Engineer: The nanobody covers a patch of helix, strand and loop on an N-acetylmuramoyl-L-alanine amidase from Bacillales. What can we learn about that surface?

Target: MVAITEDFIPISNTNRPGTVLAPTHVTVHETANTDVGADAAMHADYVKGQDAQDRQVSWHYTVDDETIIQHLPNDEIGWHAGSEGNDQSVGIELCVNQNGNFAQTRAQAVELIQMLMSDLNVSLENVVTH

Starting nanobody: QVQLQESGGGLVQAGGSLRLSCAASGTIVRDRIMGWYRQAPGKEREFVAAINSGGGTNYADSVKGRFTISRDNAKNTVYLQMNSLKPEDTAVYYCAVDEREYPGPGPYDYWGQGTQVTVSS

Backbone model:
Amino acid sequence: MVAITEDFIPISNTNRPGTVLAPTHVTVHETANTDVGADAAMHADYVKGQDAQDRQVSWHYTVDDETIIQHLPNDEIGWHAGSEGNDQSVGIELCVNQNGNFAQTRAQAVELIQMLMSDLNVSLENVVTH
Amino acid sequence: QVQLQESGGGLVQAGGSLRLSCAASGTIVRDRIMGWYRQAPGKEREFVAAINSGGGTNYADSVKGRFTISRDNAKNTVYLQMNSLKPEDTAVYYCAVDEREYPGPGPYDYWGQGTQVTVSS
Repeated sequence: MVAITEDFIPISNTNRPGTVLAPTHVTVHETANTDVGADAAMHADYVKGQDAQDRQVSWHYTVDDETIIQHLPNDEIGWHAGSEGNDQSVGIELCVNQNGNFAQTRAQAVELIQMLMSDLNVSLENVVTH
Repeated sequence: QVQLQESGGGLVQAGGSLRLSCAASGTIVRDRIMGWYRQAPGKEREFVAAINSGGGTNYADSVKGRFTISRDNAKNTVYLQMNSLKPEDTAVYYCAVDEREYPGPGPYDYWGQGTQVTVSS
């Protein structure tokens, strides 16, 4: 059982295009930010901020060792991969902050991925990593 | 390793046009977030334009409709076409690349050395 906190990017923000996504894939990324405190909450703040809007970057979920935060609905496009990946997948970011327990982060990510596979009818072969 | 080389700057009269180039080596520009920033003397570096991982573009309000960012994957180069130039556009222009395939706070990973653009009245 996985608990998800919704904290959506405001509709008016330019990194939330509102274009419809019919997901066939799940793409898994790592944040690669090892700083202390670079957890899901910090990334939720970042993705709502000006730099994420300037760069036109967004994704659906961030996972750390304590929380899972959803930034976009599963039926809206995020800009987290190349053109093809964006048009077909829900994007998940795994936190790698030094003060986090990555084994626990991975355990939470597995539960989230299994839920998404079931809810979106996505097979394991269409769960891709980067 | 990764190098970004800007070119195409120079002196131009107001109302004129310039095209800046940012040639990349040690990385590929396809699917990367690439940006143009500028810095005038005595001012902080400011956002000008970006092209995202999916090819979408964004512009600062002060340049919308006049500047266009584009990318040529075959030449591994990003461009900034600048039309209807104003003296206020005078600055050093820097290109930047975000090598991280993942979103997050912080600066772009690599920056070019910059190219001077001077717009005379």

Analyst: It offers charged, polar and aromatic side chains, along with exposed backbone. All structures and binding changes here come from computation, not measurement. Numbering runs sequentially along each chain, without an antibody scheme. Each variant is compared with the template, the best design so far.

Engineer: What does A50G/E101R/G104T do? In CDR2, A50 grazes the target's D54 and R55. In CDR3, E101 rests on its H130, and G104 brushes its Y46 and R55.

Analyst: Computed binding goes down. T104 reaches the target's T31 and N33, and R101 keeps H130, but the binder's N58 loses a hydrogen bond to the D54 backbone. That loss may outweigh the added packing.

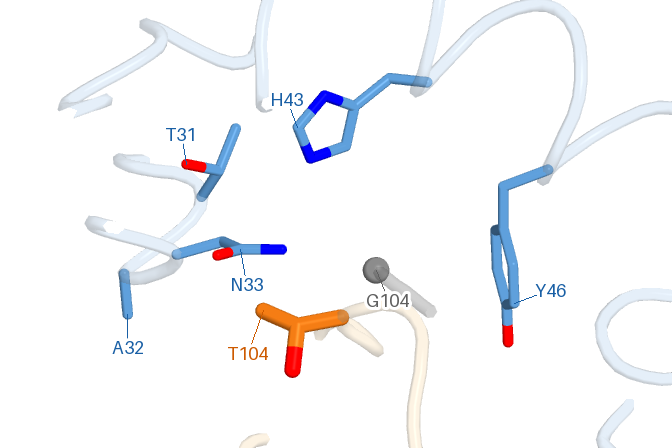
G104T near target T31, N33 and Y46, with the old side chain gray, the new orange and target residues blue. Throughout, dashed lines are the polar contacts of just the one model drawn; the text counts only contacts that most of the models share.

Engineer: And S53V/P103Y/Y108F? S53 hydrogen-bonds to the target's A81 backbone, P103 sits against its V57, W59 and E93, and Y108 against its R55.

Analyst: A large predicted loss, with no reliable pose to inspect. Tyrosine may be too big for the proline's niche, though any of the replacements could be responsible.

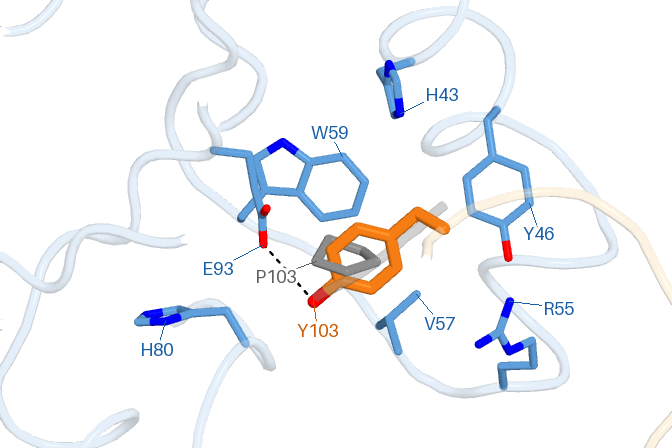
P103Y among target V57, W59 and E93.

Engineer: G54F/E101D? The binder's G54 skims the target's A81, G82, S83 and N86, while E101 meets H130.

Analyst: Predicted affinity is far lower, and the placement is uncertain. A phenyl ring might crowd that target loop.

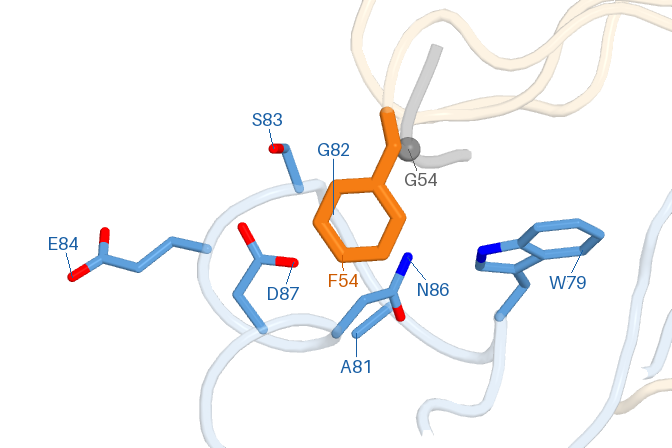
G54F near target A81, G82 and S83, with the variant overlaid on the template's pose.

Engineer: T57I/Y108T? T57 only brushes the target's Q56, and Y108 lies against R55.

Analyst: The pair is predicted to be harmful. The pose is unreliable, but threonine would presumably cover less of the arginine than a ring does.

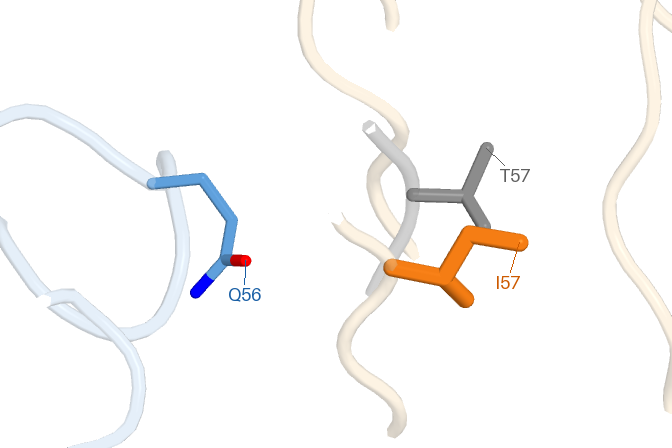
T57I beside target Q56.

Engineer: What about N58Y/E101Y/P107W? N58 hydrogen-bonds to the backbone of target Q53 and D54 and touches Q56. E101 contacts H130, and P107 grazes R55.

Analyst: This is predicted to destabilize the complex severely, and no dependable pose emerges. Losing the asparagine's amide while adding so much bulk is a plausible cause.

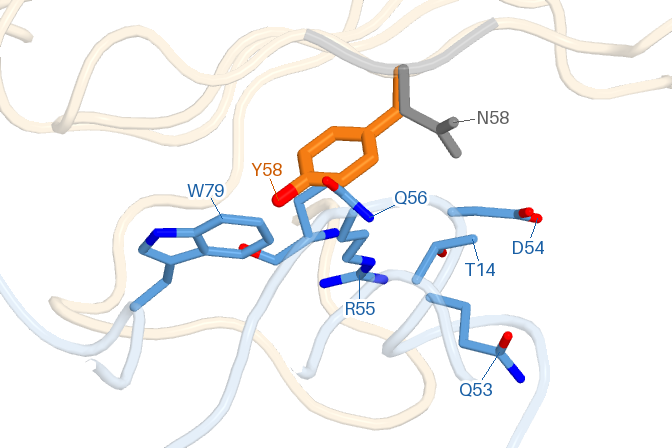
N58Y near target Q53, D54 and Q56, with the variant overlaid on the template's pose.

Engineer: A50Y/G54S/N58R? The binder's A50 and G54 make only glancing contacts, while N58 has those backbone bonds.

Analyst: Computed binding falls sharply, again without a trustworthy pose. This face of CDR2 may have little room for larger side chains.

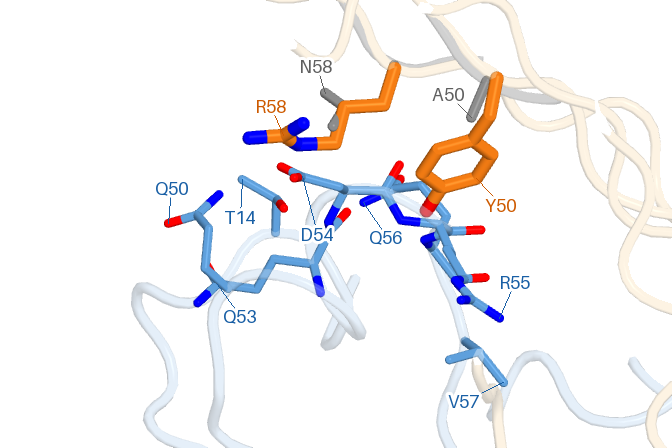
N58R and A50Y near target D54, R55 and Q56, with the variant overlaid on the template's pose.

Engineer: N52I/E101N? N52 lies against the target's Q56 and hydrogen-bonds to its backbone, and E101 touches H130.

Analyst: A predicted loss, with the placement in doubt. Isoleucine's side chain cannot make that hydrogen bond, which may contribute.

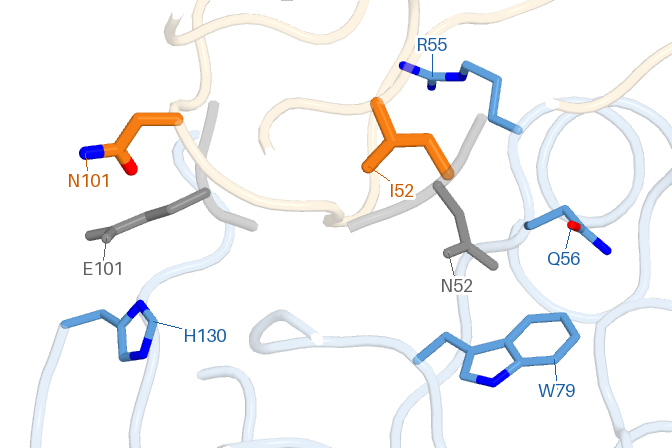
N52I and E101N with target Q56 and H130.

Engineer: G56L/Y102V? G56 has no consistent partner, and Y102 just reaches the target's H29, E30 and E93.

Analyst: Predicted affinity is higher, so this becomes the template. L56 meets the target's W79, V102 settles against its W59, H80 and E93, and the binder's P103 gains contact with R55. Both replacements put aliphatic groups against aromatic rings, probably burying nonpolar surface.

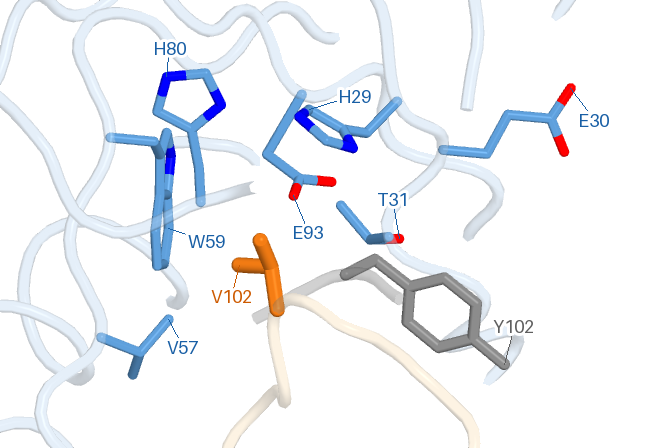
Y102V near target W59, H80 and E93.

Engineer: S53I/P107Y? S53 bonds to the target's A81 backbone, and P107 brushes R55.

Analyst: They are predicted to be harmless but offer no advantage, so the template stays. I53 trades the hydrogen bond for packing on A81, Y107 finds no lasting partner, and V102 loses the target's H80. The serine's bond appears dispensable.

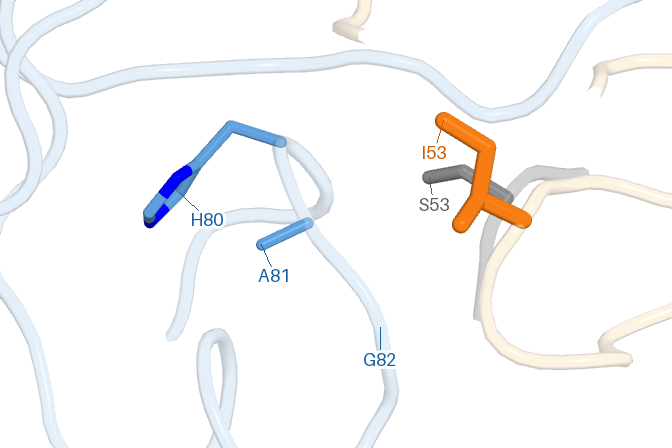
S53I beside target A81 and G82.

Engineer: G54N/N58R? The binder's G54 skims target A81, G82 and S83, and N58 holds the backbone of Q53 and D54.

Analyst: Computed binding goes down. Yet N54 touches the target's W79 and S83 and hydrogen-bonds to N86, while R58 bonds to its T14 and forms a salt bridge with D54. These exposed polar links may not repay the lost backbone bonds.

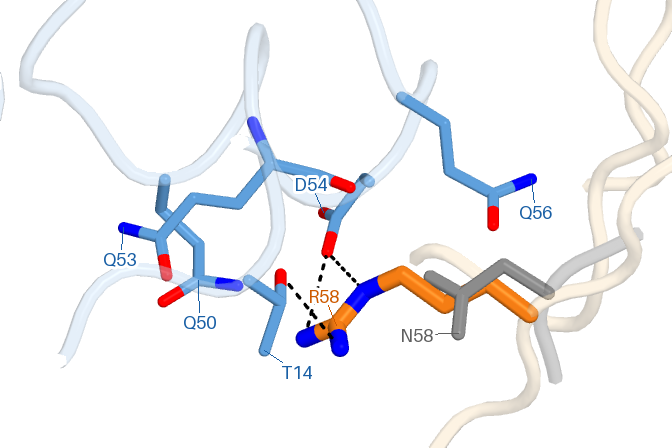
N58R near target T14, D54 and Q56.

Engineer: M34A/G106L? M34, in CDR1, makes no regular target contact, and G106 hydrogen-bonds through its backbone to the target's R55.

Analyst: A predicted gain, and both carry forward. L106 keeps that bond and adds packing on the target's N33, while the binder's E101 gains contact with A81 and P105 with H43. The leucine may fill unused space. A34 still has no steady partner, so contacts don't reveal its role.

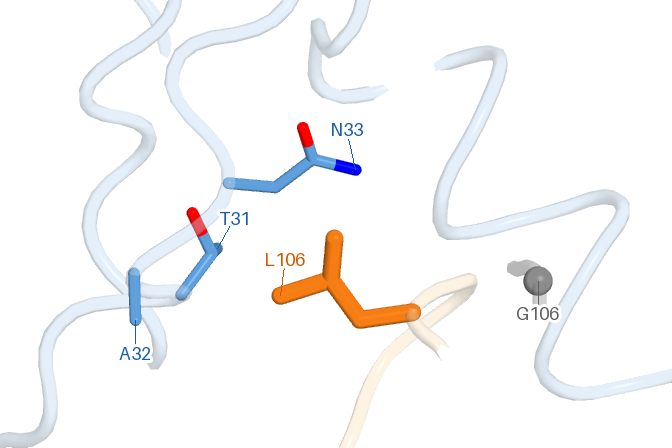
G106L near target T31, A32 and N33.

Engineer: V102Y/P103G/L106S? V102 contacts the target's W59, H80 and E93, P103 its R55 and V57, and L106 its N33 and R55.

Analyst: The combination is predicted to stabilize the complex and becomes the template. The pose shifts. Y102 now lies on target A81, G82 and H130, G103 only grazes R55, and S106 keeps the backbone bond. The binder's R100 leaves the like-charged R55 to touch H29, bond to the E30 backbone and form a salt bridge with E93. Glycine's flexibility may permit this better charge pairing, though no replacement is isolated.

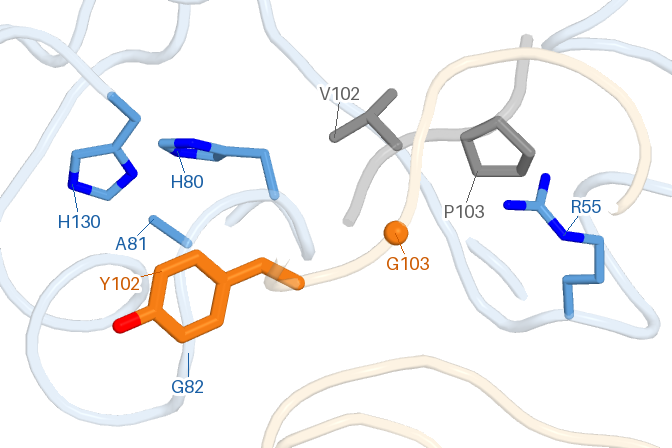
V102Y and P103G near target R55, A81 and H130, with the old binder overlaid on the new pose.

Engineer: I33V/R100Y? I33 leans on the target's R55, and R100 engages H29, E30 and E93.

Analyst: Predicted affinity is lower. V33 retains R55, but Y100 only lies against the target's A32, and the binder's P107 loses Y46. The missing salt bridge and backbone bond are likely costs.

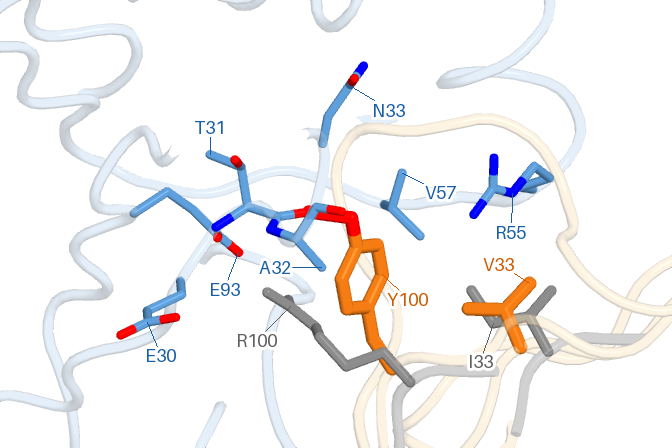
R100Y and I33V with target E30, A32, R55 and E93.

Engineer: S53G/S106E? S53 now just brushes the target's G82, and S106 has its backbone bond to R55.

Analyst: They are predicted to be helpful, and both enter the template. E106 keeps that bond, hydrogen-bonds to target N33 and H43, and packs against them and M42. G53 remains peripheral, while the binder's I33 regains V57 and L56 loses packing on Q56. Glutamate seems to reach polar partners beyond serine's range.

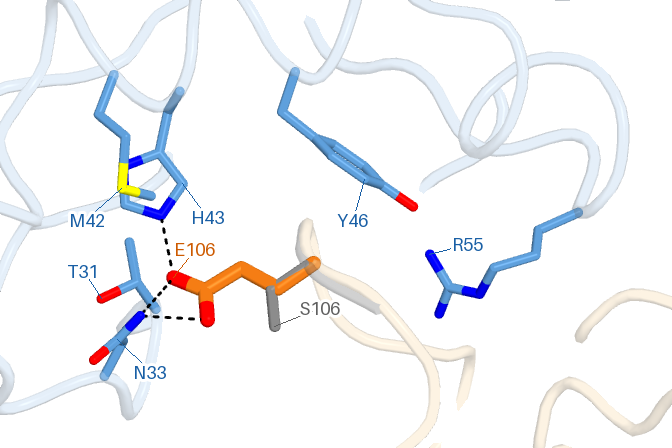
S106E among target N33, M42, H43 and R55.

Engineer: R100Y/P105A/Y108R? R100 pairs with the target's E93, P105 nestles among its T31, H43, W59 and E93, and Y108 covers R55.

Analyst: Computed binding drops. Y100 again meets the target's A32, A105 keeps only T31, and R108 scarcely reaches A32. The binder's D109 gains a salt bridge to R55, but G104 loses its backbone bond there and E106 loses packing on N33 and M42. CDR3 probably fits less snugly.

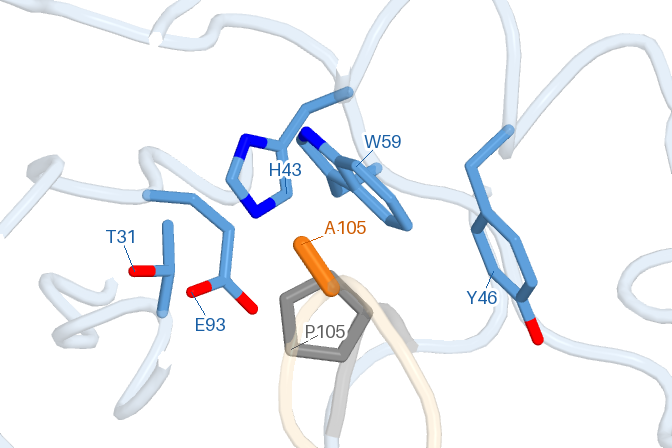
P105A near target T31, H43, W59 and E93.

Engineer: Which design comes out best?

Analyst: The one carrying M34A/S53G/G56L/P103G/G106E. Its predicted affinity is far higher than the starting design's, and its interface is modelled with confidence.

Final nanobody: QVQLQESGGGLVQAGGSLRLSCAASGTIVRDRIAGWYRQAPGKEREFVAAINGGGLTNYADSVKGRFTISRDNAKNTVYLQMNSLKPEDTAVYYCAVDEREYGGPEPYDYWGQGTQVTVSS

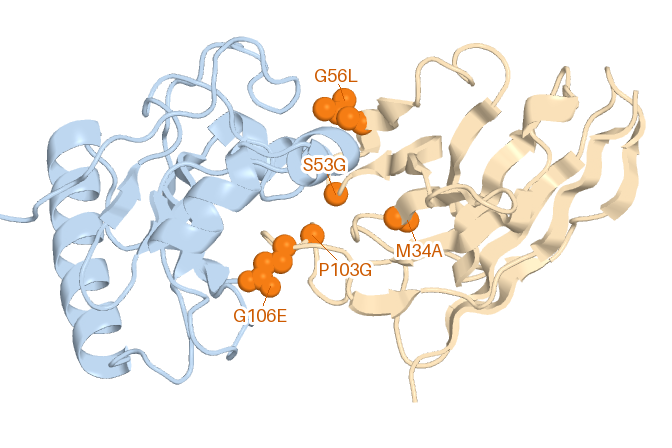
The final complex, with the target pale blue, the binder pale orange and side chains that differ from the start as orange spheres.

Engineer: So what does this target want?

Analyst: The predictions favor surrounding the target's R55 with an acid at binder position 98, packing from I33 and Y108, and backbone bonds from 104 and 106. In CDR3, they favor arginine at 100 for the target's E93, tyrosine at 102 against H130, a flexible 103, proline at 105 against H43 and W59, and glutamate at 106 for N33 and H43. In CDR2, they favor asparagines at 52 and 58 for the target's backbone, and leucine at 56 against W79.

They disfavor variants that enlarge the binder's G54 or replace N52, N58, R100 or Y108. Those replacements all come with others, so individual blame remains an inference.